Client: What sort of surface does this nanobody cover on its target, an Rpn family recombination-promoting nuclease/putative transposase from Holdemanella?

Consultant: A mostly helical one, with adjoining loops, where lysines and acidic side chains surround a pair of methionines. Every structure and outcome we discuss is computed, and none comes from an assay.

Client: Here is the target: MRSANLLNDFAFKYVFGEDCKEANDALKSLLTVFLERKVNHVIVKNSEMVKDYSKMKNSRLNLLVEFDDQTTVDLEMQLRQTKDHLPNRFNYYLARLHGSQDMEGKSYSQLKETIVMIFFNLILVDDDEICSTFTMRKWSGIPFVKESEDCMKLITVEMPKVDLKKPLSDMNEQEKMIYYFLNCHKGMDDSKIKVMIESDGMIQMLEKRVETISDDRWKKIIEDFRKLHENDDVSI

And here is the starting nanobody, numbered sequentially rather than by an antibody scheme: EVKLVESGGGLVQPGGSLRLSCAASGSIFGFFSVGWYRQTPGKQRDLVADIILSSLAFYGDSVKGRFTISRDNTKNTVYLQMNSLKPEDTAVYYCYGEAFGQGEYWGQGTQVTVSS

Predicted complex (target, then binder):
């Protein structure tokens, strides 16, 4: 049994954020699942931070991803309860990222799509939606821009909304990936993980990537993760 | 290594139906994407339909509502059911797959001709 799962920020960035074929395959699968659209090619813009463990430890733990030359995604993990005003923080990230595009000599119709996607290990909204997309709207709920033309999106994935006890046959792609995130450290000791590794090509690919984390790297990740928890009020 | 072999092409009248099959020589279990592209002479290959991961199906705009893609992992076969065929659907249809860690595979193509 591994000592950490994919909720660990360092493990997440290693699996999805390295500039290599295996991590790119994992990342485009993650984005395809949660955007519900085909993602063909990914470029991790902050991959140098992923390769430099020391920098990753001391910096904002996010993945900045450009895909298919059309969209930039800021992938975030929010694992802990916080006193911070989370909606304001992520709105700030979205606005800054979208506003950073170079528009000199360009029409506003040329703005590229910007997404902030956050994986929460907490519940934000009391409903059944695991994955939600937020856009600018009138107070009546009417969108300011047609969805097909909206280039600023906040996407939330509320991982605790997955019913971990239901049969695999009732889980969709999003639920399977979330289950794997939460339980991959159990490996073959978890019956659902065992079945998924043997029968689901996406999960098998993810497991092969996770297996490349060396024992020494796991020990370092675990120690750094424990130190982060000792300094925070959030229990995992 | 996987080989993809198409079958089921042919001549059909407008409004007719045709079912293409793509047999893989190995498991398509570990594919990110399996599907179909088509090409008319002098043009680039266009996406017709594919299945991403286990069940996420995507279609080109010109075929939505008329074509249905499916896969049978036990037979390592991908199907394209083509209904309400139009002359503009005339093309060589290629089976396509992208395997995790291995890259792209293409079939040899099968001709579909829609003509009265």
């Amino acid at each position: 049994m591994r000592s950490a799962n994919l909720l660990n920020d360092f493990a997440f960035k290693y699996v999805f954020g390295e500039d290599c074929k295996e991590a790119n395959d994992a990342l485009k699968s993650l984005l395809t699942v949660f955007l519900e659209r085909k993602v063909n090619h990914v470029i991790v813009k902050n991959s140098e931070m992923v390769k430099d463990y020391s920098k990753m430890k001391n910096s904002r733990l996010n993945l900045l991803v450009e895909f298919d030359d059309q969209t930039t995604v800021d992938l975030e993990m929010q694992l802990r309860q916080t006193k911070d005003h989370l909606p304001n923080r992520f709105n700030y990230y979205l606005a800054r990222l979208h506003g950073s595009q170079d528009m000199e000599g360009k029409s506003y119709s040329q703005l590229k799509e910007t997404i902030v996607m956050i994986f929460f290990n907490l519940i934000l909204v009391d409903d059944d939606e695991i994955c939600s997309t937020f856009t600018m709207r009138k107070w009546s709920g009417i969108p300011f821009v047609k969805e097909s033309e909206d280039c600023m999106k906040l996407i939330t994935v509320e991982m605790p909304k997955v019913d971990l006890k239901k049969p695999l046959s009732d889980m969709n792609e999003q639920e399977k990936m979330i289950y794997y995130f939460l339980n991959c450290h159990k490996g073959m000791d978890d019956s659902k993980i065992k079945v998924m590794i043997e029968s689901d090509g996406m999960i098998q690919m993810l497991e092969k990537r996770v297996e490349t984390i060396s024992d020494d790297r796991w020990k370092k990740i675990i120690e750094d993760f424990r130190k982060l928890h000792e300094n925070d009020d959030v229990s995992i | 290594e996987v080989k993809l072999v198409e079958s089921g092409g042919g001549l059909v009248q407008p409004g007719g139906s045709l079912r293409l099959s793509c047999a893989a020589s190995g498991s398509i279990f570990g594919f990110f994407s399996v599907g179909w592209y088509r090409q008319t002479p002098g043009k680039q290959r266009d996406l017709v339909a594919d299945i991403i991961l286990s069940s996420l199906a995507f279609y080109g705009d010109s075929v939505k509502g008329r074509f249905t893609i499916s896969r049978d992992n036990t037979k390592n076969t991908v199907y394209l059911q083509m209904n309400s065929l139009k002359p503009e659907d005339t093309a060589v249809y290629y089976c396509y797959g992208e395997a995790f860690g291995q890259g792209e595979y293409w079939g040899q193509g099968t001709q579909v001709t829609v003509s009265s």

Substitutions are always in the binder, and each mutant is compared with the template, the best design so far. What does F32V+S33G+L56M do?

Consultant: F32 in CDR1 rests on target K28, while S33 and CDR2's L56 only graze target K38 and T32. The mutant comes out far behind in the prediction, with no reliable placement on the target. Losing the ring at 32 may matter, but the substitutions can't be separated.

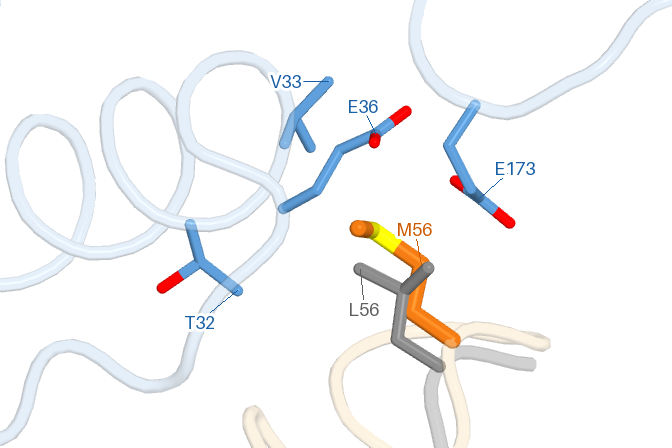
L56M near target T32, V33, E36 and E173, with the old side chain gray, the new one orange and target residues blue. The close-ups each come from a single predicted structure, whose polar contacts are dashed; a bond that most other predictions lack is treated as absent in the text.

Client: What about F29L+E98D+G101F?

Consultant: F29 in CDR1 lies along target E198 to G201 and Q204. In CDR3, E98 forms a salt bridge with target K28 but sits near the like-charged D25, to which G101 makes a backbone hydrogen bond. This combination is predicted to strengthen binding and becomes the template.

L29 packs only on target S199. The shorter D98 keeps the salt bridge without crowding D25. F101 retains the backbone bond and spreads over target E22, D25, M205 and K208, while binder F100 leaves D25. Added packing and reduced repulsion are both plausible contributors.

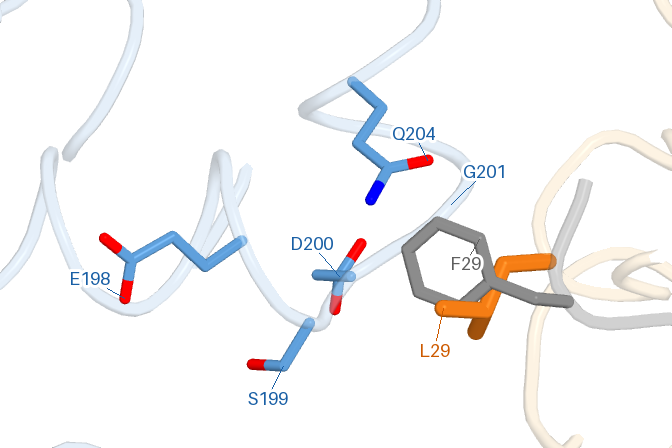
F29L beside target E198, S199, D200, G201 and Q204.

Client: And A99W+F101W+Q102Y, all in CDR3?

Consultant: A99 skims target K21 and D25, Q102 skims K21, and F101 has the packing just described. By the model, this mutant is less likely to bind. W99 and Y102 remain peripheral, W101 no longer packs on target D25 or M205, and binder I52 loses target T32. The extra bulk seems to fit less well, although binder F100 regains D25.

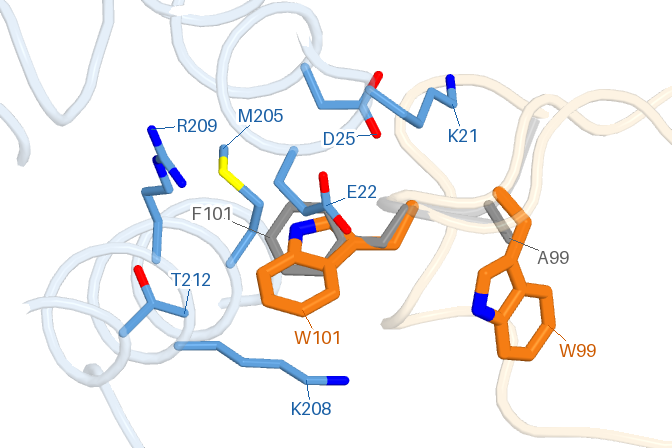
F101W and A99W with target K21, E22, D25, M205 and K208.

Client: How does I52L fare?

Consultant: I52 in CDR2 sits against target T32 and K38. The substitution is predicted to weaken binding sharply, and no dependable pose emerges. Leucine is the same size as isoleucine but branches farther from the backbone, so shape probably matters here.

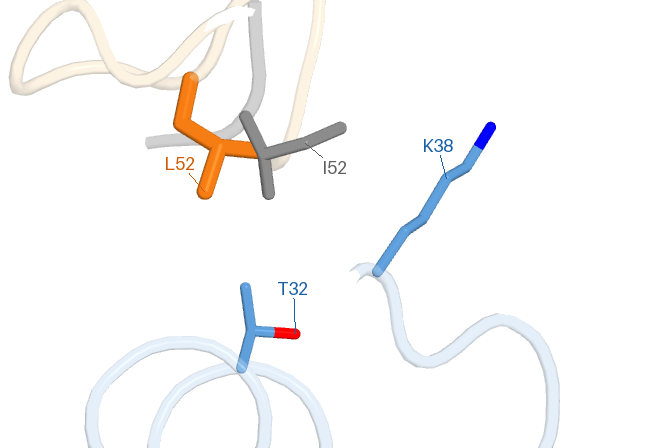
I52L laid onto the template's pose, with target T32 and K38.

Client: What happens with A99K?

Consultant: A99 only brushes target K21 and D25. Predicted binding is essentially unchanged, so the template stays. K99 forms no salt bridge with D25 and still just brushes it, while binder F100 picks up packing there. Position 99 appears to lie at the margin of the interface.

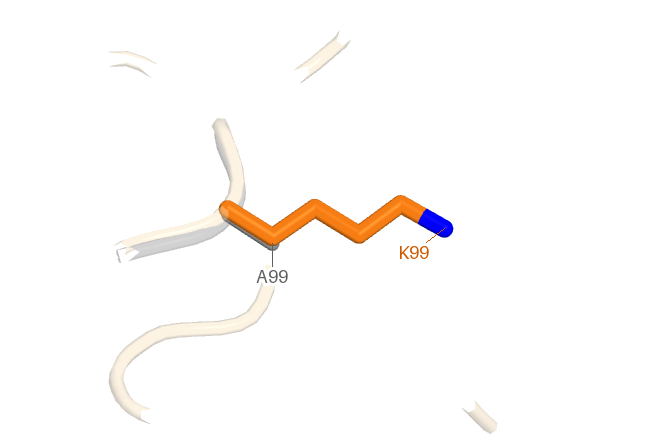
A99K, with no target residue close enough to be drawn.

Client: Suppose we take L56Q+F58I+F101H.

Consultant: L56 grazes target T32, F58 in CDR2 leans on target R37 and K38, and F101 covers target E22, D25, M205 and K208. The mutant falls far behind in the prediction.

The pose shifts, and neither Q56 nor I58 holds a steady contact. H101 hydrogen-bonds to target S29 and packs only on M205. Binder D98 trades target K28 for K38, and binder F32 and I52 lose K28 and T32 respectively. The two phenyl rings may have been holding the orientation.

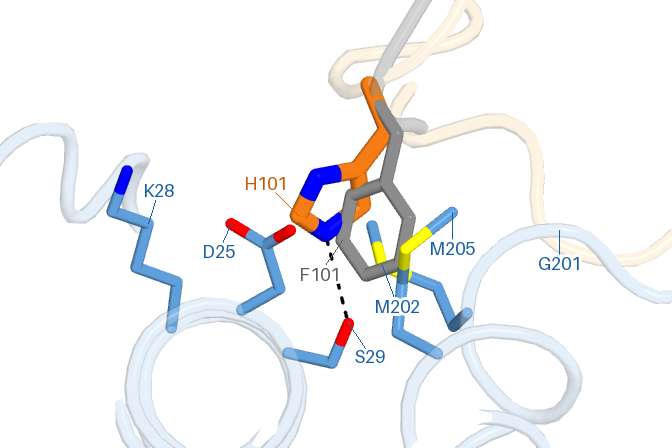
F101H near target D25, S29 and M205, with the old binder laid onto the new pose.

Client: What is the prediction for F32M+I52E+A99P?

Consultant: F32 contacts target K28, I52 contacts T32 and K38, and A99 is marginal. Together these are predicted to diminish binding greatly, leaving no credible pose. Removing a ring, putting charge at a packing position or stiffening CDR3 with proline could each be responsible.

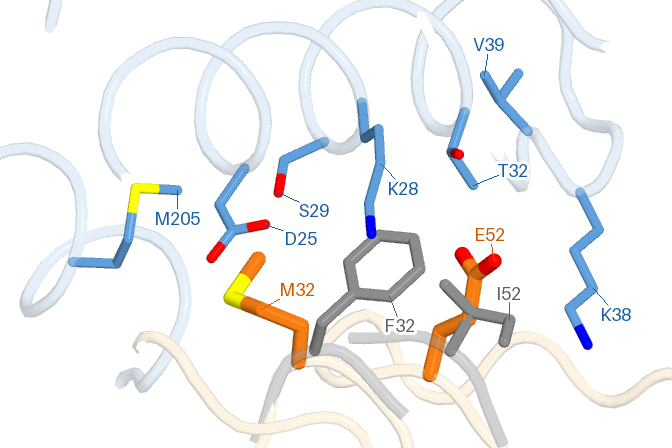
F32M and I52E laid onto the template's pose, near target K28, T32 and K38.

Client: And F32S+S55E+F100H?

Consultant: F32 lies on target K28, S55 in CDR2 just reaches target E173, and F100 rests on target M202 and M205. The model makes this mutant far less likely to bind and cannot place it with confidence. Two hydrophobic rings turn polar and an acid arrives near E173, any of which might hurt.

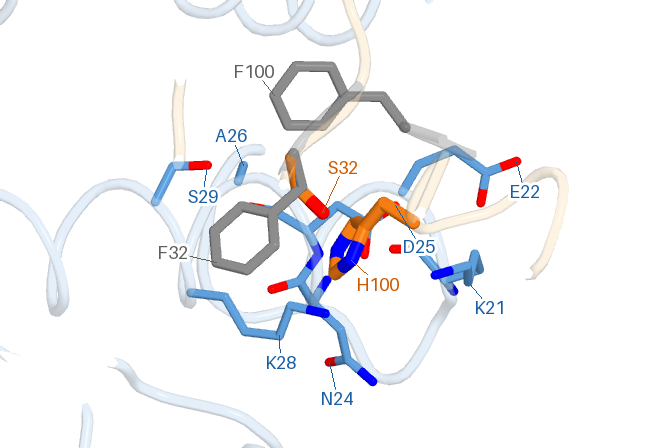
F100H and F32S laid onto the template's pose, near target D25, K28 and S29.

Client: How about S55R+F101R+G103D?

Consultant: S55 grazes target E173, G103 in CDR3 grazes target K21, and F101 packs broadly around target M205. A large weakening of binding is predicted, with no trustworthy pose. The new charges look complementary to the target, but exposed salt bridges often gain little and may not replace a ring's packing.

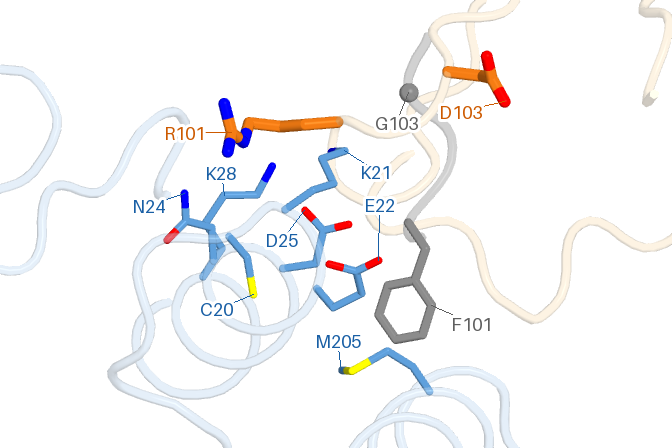
F101R and G103D laid onto the template's pose, near target K21, E22, D25 and M205.

Client: What does I52V+F100W+F101G give?

Consultant: I52 touches target T32 and K38, F100 the two methionines, and F101 E22, D25, M205 and K208. This one comes out behind in the prediction.

V52 keeps K38, G101 has no stable contact, and W100 packs on target D25 and M205 with a backbone hydrogen bond to K21. Binder S33 and L53 gain target K38 and T32 respectively, binder S54 swaps target E173 for D200, and D98 loses its salt bridge. The rearranged CDR3 is a likely cost.

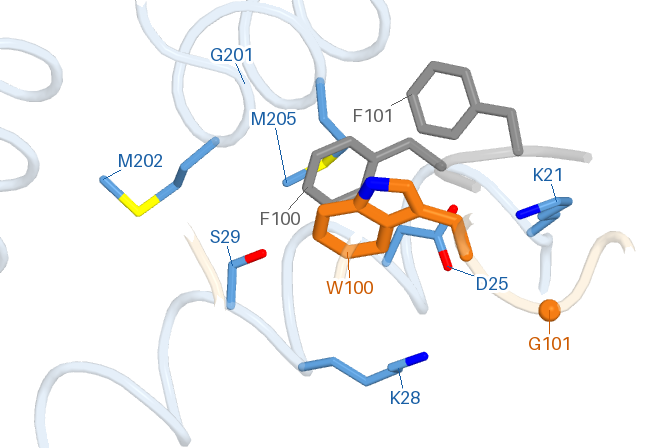
F100W and F101G with target K21, D25, M202 and M205.

Client: And F101Y alone?

Consultant: F101 lies across target E22, D25, M205 and K208. The mutant comes out level in the prediction, so phenylalanine stays. Y101 preserves those contacts and adds hydrogen bonds to the backbone of target M205 and R209, while binder L53 and F100 gain some packing. The new bonds may only repay the cost of taking the hydroxyl out of water.

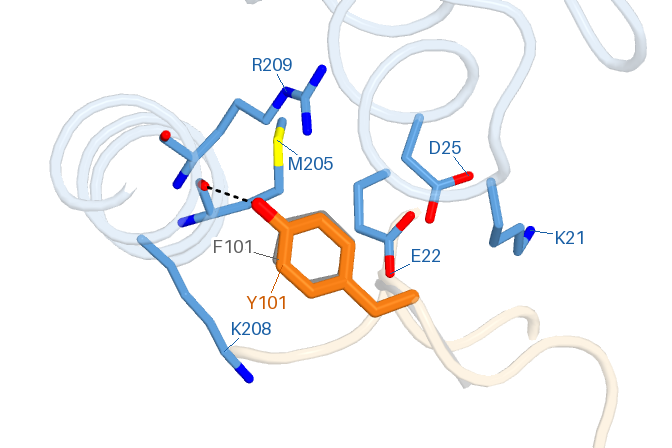
F101Y with target E22, D25, M205, K208 and R209.

Client: What about F100W alone?

Consultant: F100 sits on target M202 and M205. Binding is predicted to diminish steeply, and no convincing pose is found. Tryptophan did find a place in the mutant with G101 and V52, so it may be too bulky when F101 is next door.

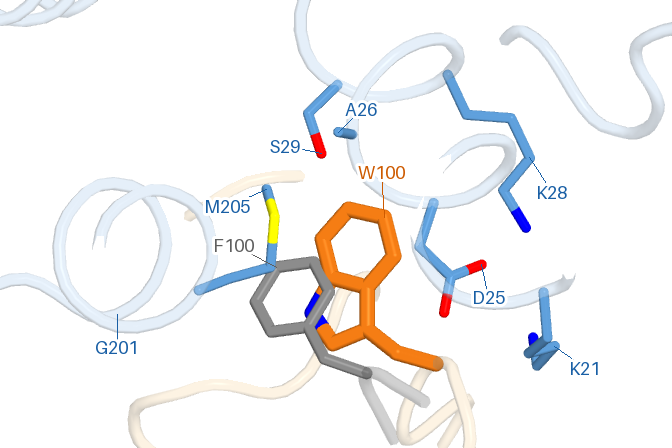
F100W laid onto the template's pose, near target D25, S29 and M205.

Client: How does L29V+L53F+S55E do?

Consultant: L29 contacts target S199, L53 in CDR2 contacts target S29 and M202, and S55 grazes target E173. This mutant is much less likely to bind, by the model.

V29 makes only glancing contact, and F53 adds target G201. E55 packs on target N172 and E173 and hydrogen-bonds to the E173 backbone, but brings like charges together. Binder F100 moves from target M202 toward D25 and K28, and binder F101 loses its packing on E22 and D25. Repulsion and crowding could both contribute.

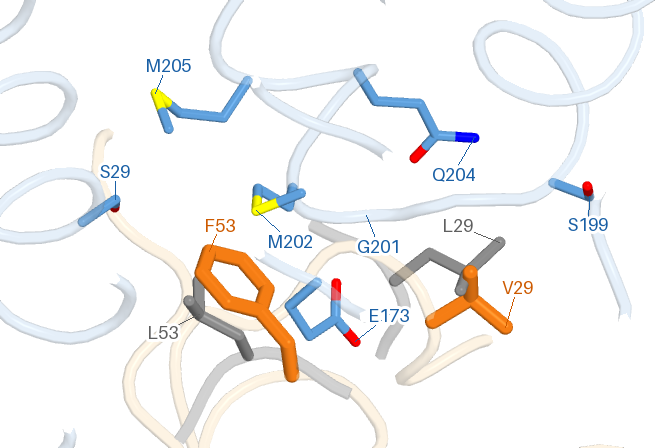
L53F and L29V with target S29, S199, G201, M202 and Q204.

Client: And I52V by itself?

Consultant: I52 packs against target T32 and K38. The substitution is predicted to boost binding, and this mutant becomes the template. V52 keeps K38, while binder L53 takes over T32. Valine retains the branch near the backbone that leucine lacks, and its smaller size may let CDR2 settle better. The earlier mutant containing it therefore probably suffered from its CDR3 changes.

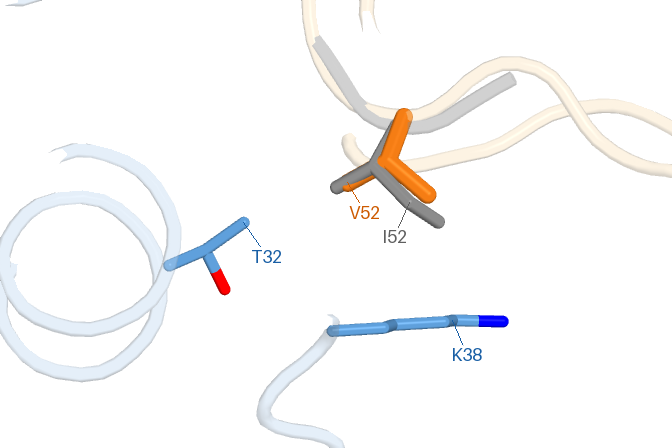
I52V between target T32 and K38.

Client: What does F100Y do?

Consultant: F100 rests on target M202 and M205. The prediction shows no real difference, and the template is kept. Y100 packs on the same methionines, suggesting that the ring does the work and the hydroxyl is simply tolerated.

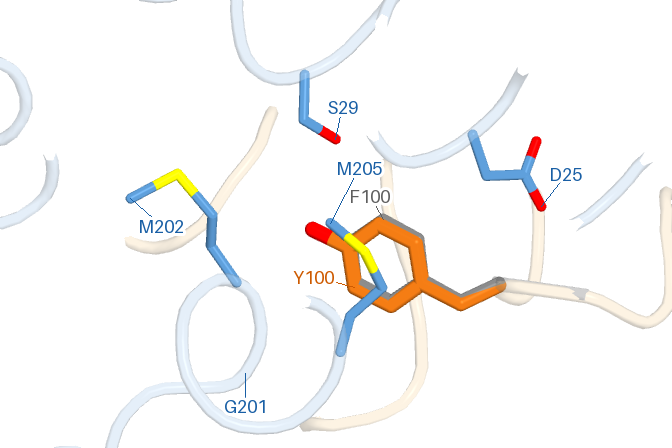
F100Y beside target M202 and M205.

Client: And L53N+A99V+F100Y?

Consultant: L53 now packs on target S29, T32 and M202, A99 grazes target D25, and F100 covers the methionines. The mutant comes out ahead in the prediction and replaces the template.

N53 hydrogen-bonds to target E173, D200 and the M202 backbone, and packs on E173 and M202. V99 stays marginal, and Y100 keeps the methionines. Binder F32 gains target S29, while binder S33 and D50 add a hydrogen bond and packing, respectively, with target K38. Since F100Y alone was neutral, the asparagine's polar network is the likeliest explanation, though it was never isolated.

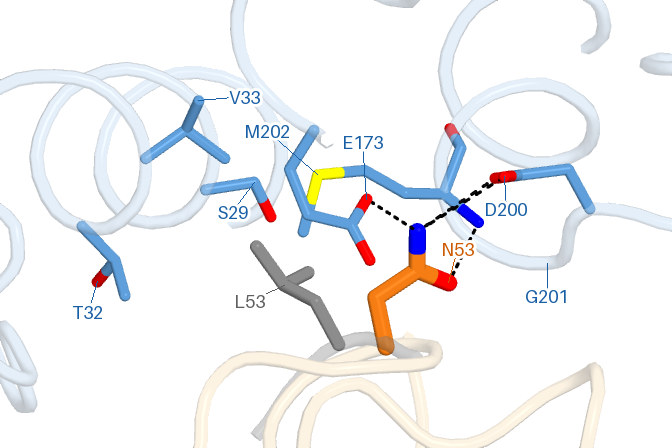
L53N with target S29, T32, E173, D200 and M202.

Client: Which design is best overall?

Consultant: That last mutant, carrying F29L+I52V+L53N+E98D+A99V+F100Y+G101F. It comes out far ahead of the start in the prediction, with a confidently modelled interface.

Its sequence is: EVKLVESGGGLVQPGGSLRLSCAASGSILGFFSVGWYRQTPGKQRDLVADIVNSSLAFYGDSVKGRFTISRDNTKNTVYLQMNSLKPEDTAVYYCYGDVYFQGEYWGQGTQVTVSS

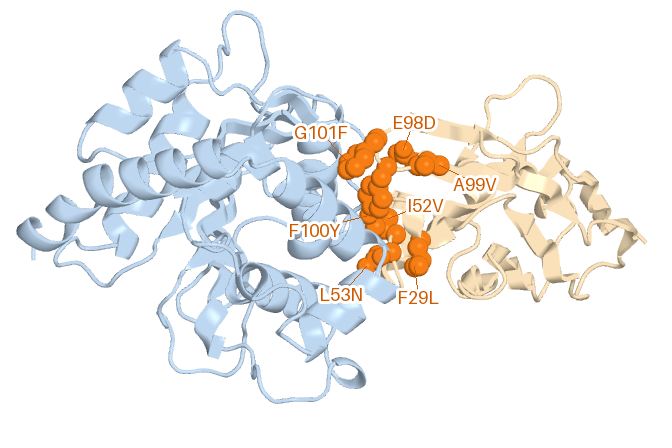
The final complex, target pale blue and binder pale orange, with side chains that differ from the start as orange spheres.

Client: So what does this target want from a binder?

Consultant: The predictions favor phenylalanine or tyrosine at binder 100, on target M202 and M205, and at 101, across target E22, D25, M205 and K208. They favor keeping binder F32 against target K28 and F58 on the target loop from E36 to K38, though both were only replaced in combinations.

Position 52 does best with a small, beta-branched valine against target T32 and K38. Binder D50 and D98 supply acids for target K38 and K28, and small polar side chains at 53 to 55 hydrogen-bond to target E173, with N53 also reaching D200. Position 99 looks fairly tolerant.

The predictions argue against leucine at 52 and tryptophan at 100. On weaker evidence from combined substitutions, they also disfavor a charge at 52 or 55, and tryptophan, histidine, arginine or glycine at 101.